# Nanobody edits at a helical patch of an archaeal AMMECR1 domain-containing protein

The binder, a nanobody, covers a patch of helices and adjoining loops on an AMMECR1 domain-containing protein from Archaea. Acidic side chains lie beside nonpolar ones on this surface. All structures and binding outcomes here come from computation, and none is measured.

Target sequence: MEVTILTKPEPYSEPKKMLPDLVRIGRDGLIVSRGPFSGLLLPQVAPECGFDAMDFLSQTCLKAGLPPDAWLDEDTEVQHFEAQIFAEAAPEREVIEKSYADTTCGT

Starting nanobody: QVQLQESGGGLVQPGGSLRLSCAASGTTFSRKLLGWYRQAPGKERELVASIASSGLTYYAESVEGRFTISRDNVKNTLYLQMNSLKPEDTAMYYCRDALSNSWGQGTQVTVSS

A model of the two together, with the target as the first chain:
Amino acid sequence: MEVTILTKPEPYSEPKKMLPDLVRIGRDGLIVSRGPFSGLLLPQVAPECGFDAMDFLSQTCLKAGLPPDAWLDEDTEVQHFEAQIFAEAAPEREVIEKSYADTTCGT
Amino acid sequence: QVQLQESGGGLVQPGGSLRLSCAASGTTFSRKLLGWYRQAPGKERELVASIASSGLTYYAESVEGRFTISRDNVKNTLYLQMNSLKPEDTAMYYCRDALSNSWGQGTQVTVSS
Repeated sequence: MEVTILTKPEPYSEPKKMLPDLVRIGRDGLIVSRGPFSGLLLPQVAPECGFDAMDFLSQTCLKAGLPPDAWLDEDTEVQHFEAQIFAEAAPEREVIEKSYADTTCGT
Repeated sequence: QVQLQESGGGLVQPGGSLRLSCAASGTTFSRKLLGWYRQAPGKERELVASIASSGLTYYAESVEGRFTISRDNVKNTLYLQMNSLKPEDTAMYYCRDALSNSWGQGTQVTVSS
């Protein structure tokens, strides 16, 4: 039996304009939120869709119902997390289930 | 720092076409998120189209199929080809470099019979 566990989402501490250099394609998932708007993309989405880091940030904004450049705004929170596959749930890790995780390319 | 200069706006009849240009200096387009925004009287500024360094493009639903964003990395220039223009497209159009949060001065597009 396989279980996918998400690490606890953490905000980036760096300035917003540095985010394209910090997002690790294939390792990081993203959560974008601003007020009532939020969206999540899993780490595998970017390599499966051929997104570079800037595309991945932009697509996560679109998933949240925000403009594709919203991740640069100070009112927009950008969090990162990892997804890991375990035979059993890992201790001390948060489990986050989001319906947003099934976003596909070009939708 | 990035400096942006729009051009190509004007008065056009419904169904007509215009091509907007945005010249950038001080840096190149090859690694930036660039976009065209517009603001009509009494409305909030809205994203019209954007293009990422990968070449991936995004369009507002209201302009998809009619507008085309493109870039020329050699000339360091961003373009917006606007076809099948409608009166609703009347607005001030702005070029933006999202990473530096730099805006051009805007170019007016007026679609009127």

Residues are numbered sequentially along each chain, not by an antibody scheme. Each round edits the baseline, meaning the best design so far.

At the start, binder Ser54 and Leu56 meet target Asp55, while binder Tyr37 and Arg96 engage target Asp69. Binder Leu33, Leu47, Tyr58 and Leu99 supply further packing.

## 1. p.Leu56Asn

The CDR2 edit p.Leu56Asn scores below the baseline. Binder Leu56 packs against target Asp55. Asparagine is similar in size but polar, and the model cannot place this variant reliably, so what the amide does here is unknown.

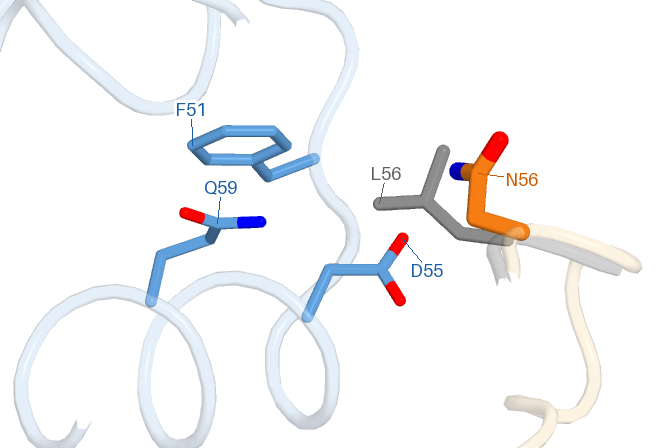
The p.Leu56Asn variant is laid onto the earlier pose near target Phe51, Asp55 and Gln59, with the old side chain gray, the new one orange and target residues blue. Throughout, dashed lines are the polar contacts of just the one model drawn; a bond that most other predictions lack is treated as absent in the text.

## 2. p.Ser53Trp

With p.Ser53Trp in CDR2, the nanobody is less likely to bind, by the model. The serine only grazes target Asp52, and the variant has no dependable pose. A broad, rigid indole may be hard to accommodate beside this acidic loop residue.

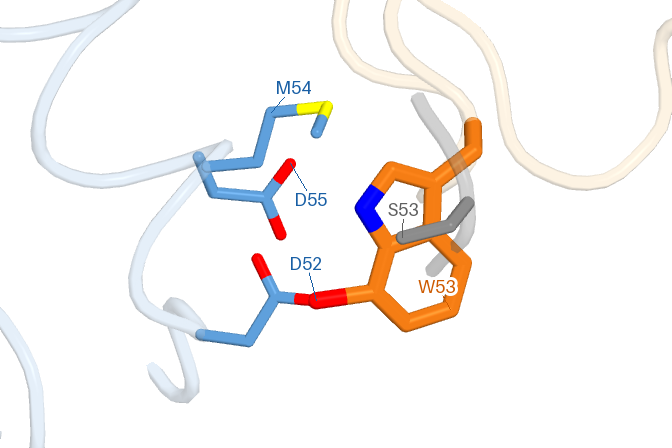
The p.Ser53Trp edit is shown with target Asp52, Met54 and Asp55.

## 3. p.Ser54Gly/p.Leu56Trp/p.Tyr58Asn/p.Arg96Trp

The combination p.Ser54Gly/p.Leu56Trp/p.Tyr58Asn/p.Arg96Trp scores below the baseline. In CDR2, it replaces the serine that hydrogen-bonds to target Asp55, the leucine resting on that aspartate, and the tyrosine covering target Leu62 and Pro68. In CDR3, it removes the charge paired with target Asp69. No reliable pose emerges, and the edits' effects cannot be separated.

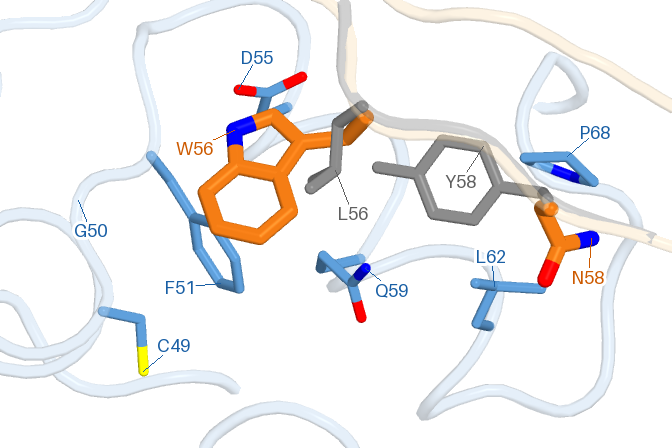
The p.Leu56Trp and p.Tyr58Asn edits are laid onto the earlier pose near target Phe51, Asp55, Gln59, Leu62 and Pro68.

## 4. p.Lys32Thr

By the model, p.Lys32Thr in CDR1 makes the nanobody more likely to bind. Lysine and threonine alike only brush target Met54, and neighbouring binder Leu33 stops packing on that methionine. The contacts do not explain the gain. Thr32 is carried forward.

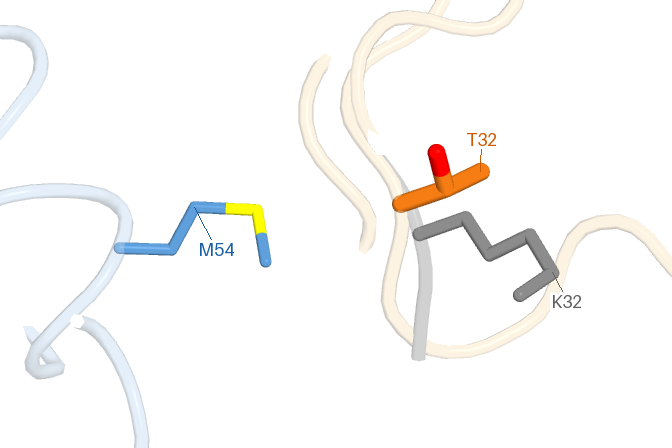
The p.Lys32Thr edit is shown beside target Met54.

## 5. p.Ser50Met

The CDR2 edit p.Ser50Met scores above the baseline and is kept. The short serine scarcely reaches target Pro68, whereas methionine packs against both Pro68 and Asp69 in the same target loop. Its longer, flexible, nonpolar side chain probably fills space left open beside the proline ring.

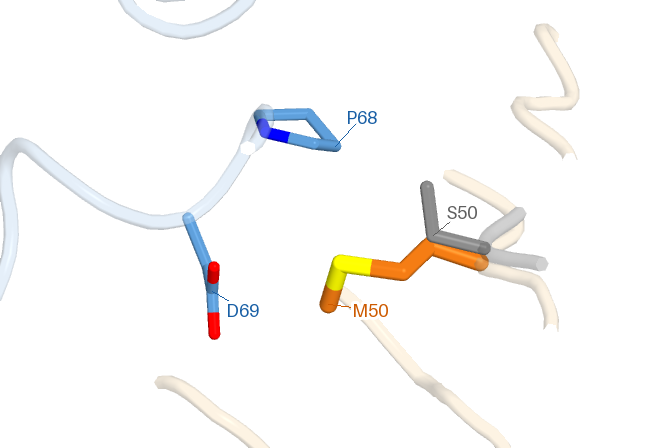
The p.Ser50Met edit is shown with target Pro68 and Asp69.

## 6. p.Leu56Asn

Applied to the new baseline, p.Leu56Asn leaves the nanobody less likely to bind, by the model. Leucine packs on target Phe51 and Asp55, while asparagine contacts only the aspartate and adds a hydrogen bond to it. Binder Ser53 and Tyr58 gain hydrogen bonds to target Asp52 and Asp55, respectively, and the tyrosine also reaches target Gln59. Binder Leu33 leaves target Asp69. In this background, the added polar contacts apparently fail to repay the lost packing.

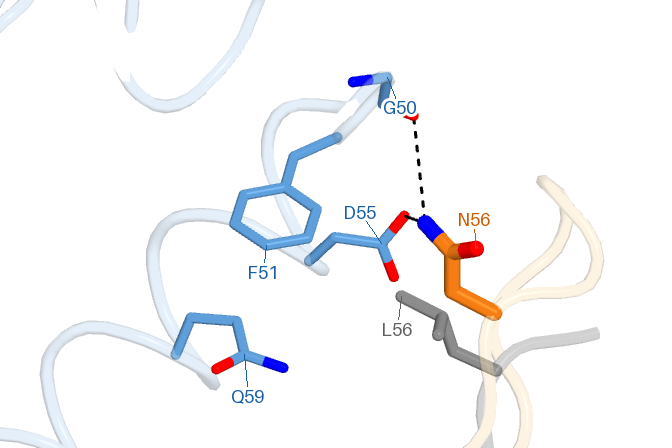
The p.Leu56Asn edit is shown with target Gly50, Phe51, Asp55 and Gln59.

## 7. p.Ala52Val

The variant with p.Ala52Val in CDR2 scores below the baseline. Alanine lies at the edge of contact with target Asp55, and the larger valine packs on target Ser58. Binder Arg31 gains a salt bridge to target Asp21 and binder Ala98 meets target Asp69, but framework Leu47 loses target Pro68. The branched side chain may shift how the nanobody sits, unfavorably in this background.

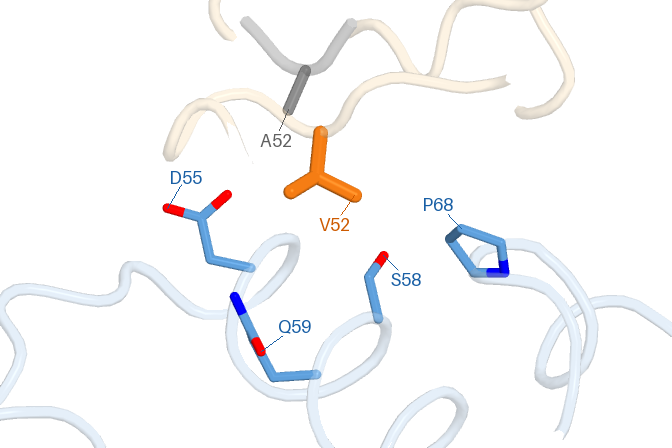
The p.Ala52Val edit is shown with target Asp55, Ser58, Gln59 and Pro68.

## 8. p.Ala52Thr/p.Ser53Tyr/p.Tyr58Val/p.Leu99Phe

Together, p.Ala52Thr/p.Ser53Tyr/p.Tyr58Val/p.Leu99Phe score below the baseline. In CDR2, Thr52 makes only glancing contacts, Tyr53 forms a backbone hydrogen bond with target Asp55, and Val58 keeps target Leu62 and Pro68 but loses target Ser58. In CDR3, Phe99 retains target Lys17 and Met54 and trades target Leu72 for Pro20 and Trp71.

Binder Arg31 pairs with target Asp21. However, binder Tyr37 loses its hydrogen bond to target Asp69, and binder Leu56 comes off target Asp55. These losses may outweigh the gains, though no single edit can be blamed.

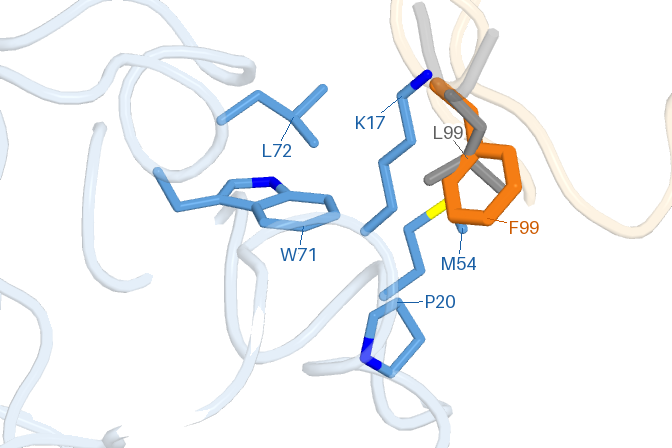
The p.Leu99Phe edit is shown with target Lys17, Pro20, Met54, Trp71 and Leu72.

## 9. p.Tyr58Leu

With p.Tyr58Leu in CDR2, the nanobody is far less likely to bind, by the model. The tyrosine spans target Ser58, Leu62 and Pro68, and the leucine variant cannot be placed with confidence. The ring's breadth and its hydroxyl may both matter, since nonpolar character alone does not replace them.

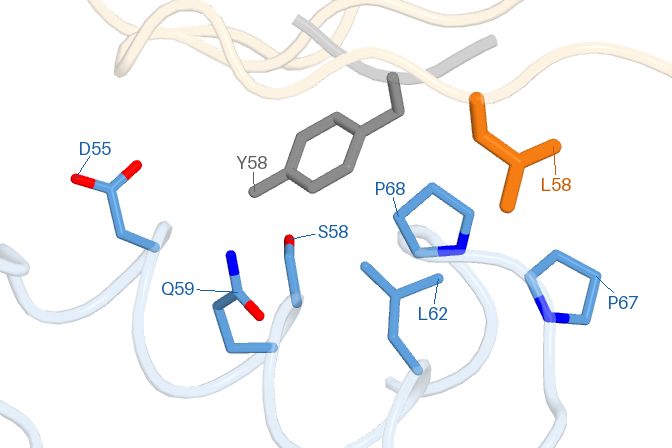
The p.Tyr58Leu edit is shown with target Asp55, Ser58, Gln59, Leu62, Pro67 and Pro68.

## 10. p.Ser54Arg

The CDR2 edit p.Ser54Arg scores below the baseline. Serine hydrogen-bonds to target Asp55. Arginine instead bonds to the backbone of target Gly50 and lies against target Asp52 and Asp55 without forming a salt bridge. Binder Ser53 gains a hydrogen bond to target Asp52. A short, well-placed hydroxyl seems to suit this acidic spot better than a long, positive side chain.

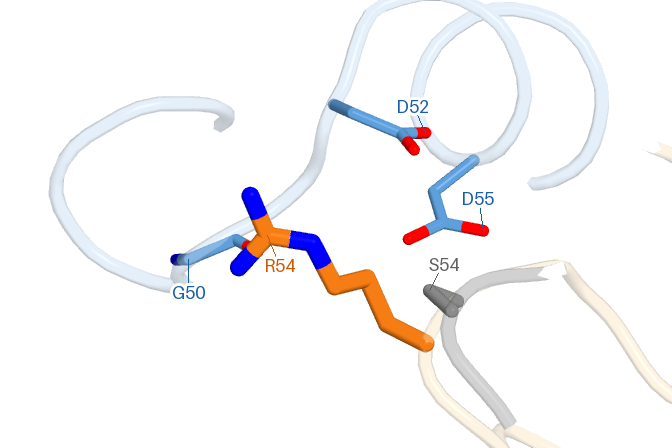
The p.Ser54Arg edit is shown with target Gly50, Asp52 and Asp55.

## 11. p.Leu99Asp

In CDR3, p.Leu99Asp scores far below the baseline. The leucine nestles against target Lys17, Met54 and Leu72, and the variant yields no trustworthy pose. Despite the nearby lysine, a carboxylate is probably costly to strip of water among these largely nonpolar neighbours.

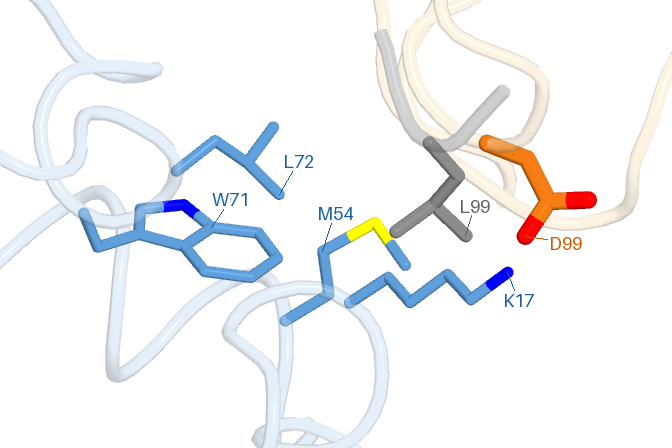
The p.Leu99Asp variant is laid onto the earlier pose near target Lys17, Met54, Trp71 and Leu72.

## 12. p.Ser54Tyr

By the model, p.Ser54Tyr makes the nanobody far less likely to bind. The serine's hydrogen bond to target Asp55 gives way to an uncertain pose. Tyrosine also carries a hydroxyl, but at the end of a bulky ring, presumably too far out to make the same bond.

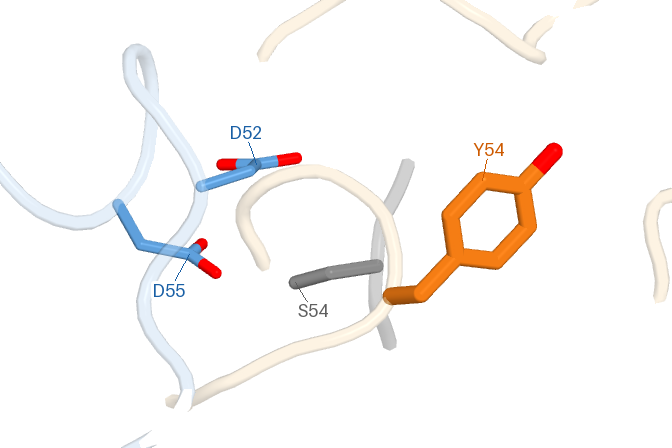
The p.Ser54Tyr edit is shown with target Asp52 and Asp55.

## 13. p.Arg31Ala

The CDR1 edit p.Arg31Ala scores far below the baseline. Both side chains only skim target Met54, and binder Ser53 even gains a hydrogen bond to target Asp52, so the contacts do not account for the drop. Arginine might support the loop or provide longer-range attraction to the acidic surface.

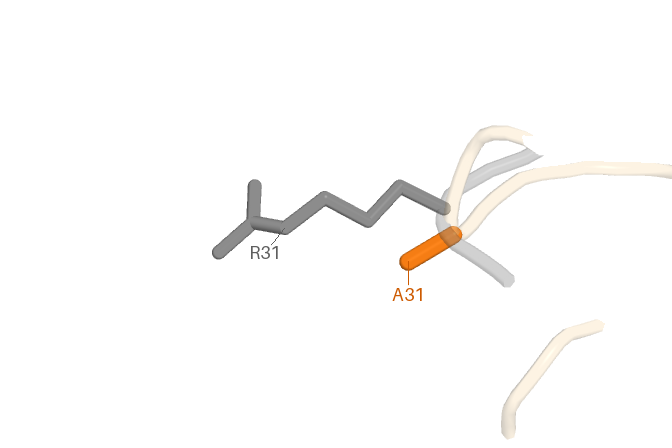
The p.Arg31Ala edit is shown with no target residue close enough to be drawn.

## 14. p.Phe29Ile/p.Leu34Met/p.Ala52Val/p.Leu56Asn

The combination p.Phe29Ile/p.Leu34Met/p.Ala52Val/p.Leu56Asn is more likely to bind, by the model, and becomes the baseline. CDR1 positions 29 and 34 make no steady target contact before or after. In CDR2, Val52 now packs on target Met54, and Asn56 gives up target Phe51 while hydrogen-bonding to target Asp55.

Binder Leu33 moves from target Asp69 to Trp71. Binder Leu47 gains packing on target Asp69, binder Ser53 bonds to target Asp52, and binder Arg96 loses its salt bridge. Val52 and Asn56 each score below the same baseline alone, so their effects depend on context. The CDR1 edits may reshape their surroundings, but the gain belongs to the set.

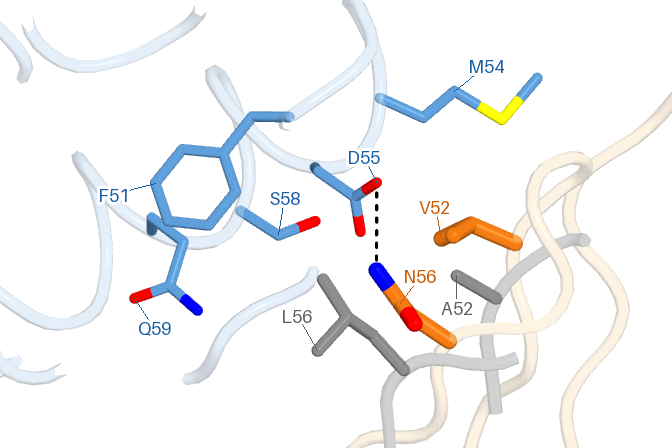
The p.Leu56Asn and p.Ala52Val edits are shown with target Phe51, Met54, Asp55, Ser58 and Gln59.

## 15. p.Ser53Lys

With p.Ser53Lys in CDR2, the design scores about level with the baseline, which stays in place. Lysine keeps the serine's packing on target Met54 but loses its hydrogen bond to target Asp52. Binder Leu33 regains target Met54, which may offset that loss.

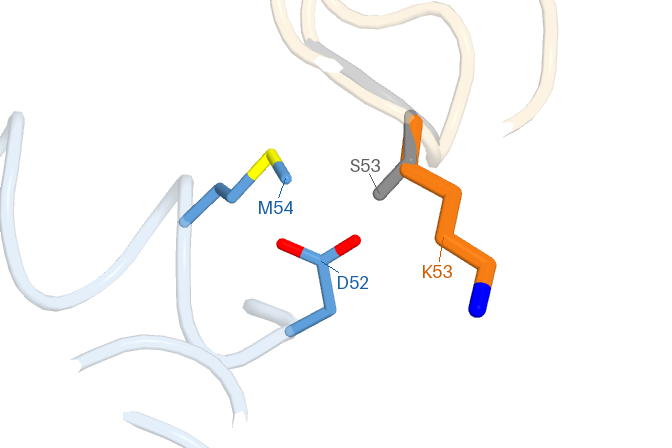
The p.Ser53Lys edit is shown with target Asp52 and Met54.

## 16. p.Leu33Phe/p.Ser54Glu/p.Asn56Gln/p.Tyr58Asp

The set p.Leu33Phe/p.Ser54Glu/p.Asn56Gln/p.Tyr58Asp scores far below the baseline. It enlarges the CDR1 residue resting on target Trp71 and replaces the CDR2 side chains that hydrogen-bond to target Asp55. No reliable pose remains. Repulsion between the new carboxylates and that aspartate is plausible, as is lost tyrosine packing, but neither is isolated.

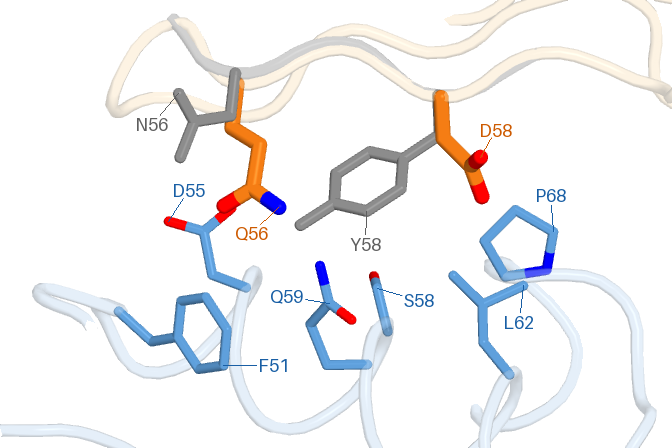
The p.Tyr58Asp and p.Asn56Gln edits are laid onto the earlier pose near target Phe51, Asp55, Ser58, Gln59, Leu62 and Pro68.

## Final design and the target's preferences

The best design comes from round 14 and carries p.Phe29Ile/p.Lys32Thr/p.Leu34Met/p.Ser50Met/p.Ala52Val/p.Leu56Asn. By the model, it is far more likely to bind than the starting nanobody, although confidence in its predicted interface is moderate.

Final nanobody: QVQLQESGGGLVQPGGSLRLSCAASGTTISRTLMGWYRQAPGKERELVAMIVSSGNTYYAESVEGRFTISRDNVKNTLYLQMNSLKPEDTAMYYCRDALSNSWGQGTQVTVSS

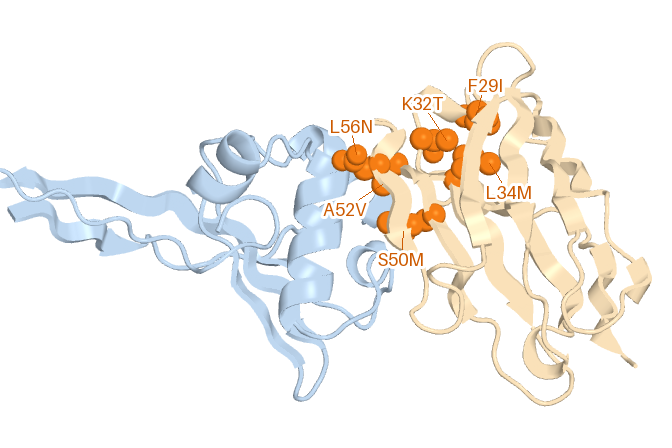
The final complex is shown with the target pale blue, the binder pale orange and side chains that differ from the start as orange spheres.

The predictions favor neutral hydrogen-bond donors around the target's aspartates. Binder Ser54, Asn56 and Tyr58 converge on target Asp55, binder Ser53 meets target Asp52, and framework Tyr37 holds target Asp69. Position 54 does best as a small serine, while position 53 also tolerates lysine.

Nonpolar packing carries the rest. The model favors binder Met50 alongside Leu47 on target Pro68, the ring of binder Tyr58 over target Leu62 and Pro68, and binder Leu99 against target Lys17 and Met54. Binder Leu33 rests on target Trp71. Val52 and Asn56 are favored only together with Ile29 and Met34, whereas Arg31 and Thr32 are preferred despite little direct contact.

The predictions argue against tryptophan at binder position 53, large side chains at 54, leucine at 58, aspartate at 99 and alanine at 31. Added acidic residues facing target Asp55 also look risky, though they appear only in a combined edit.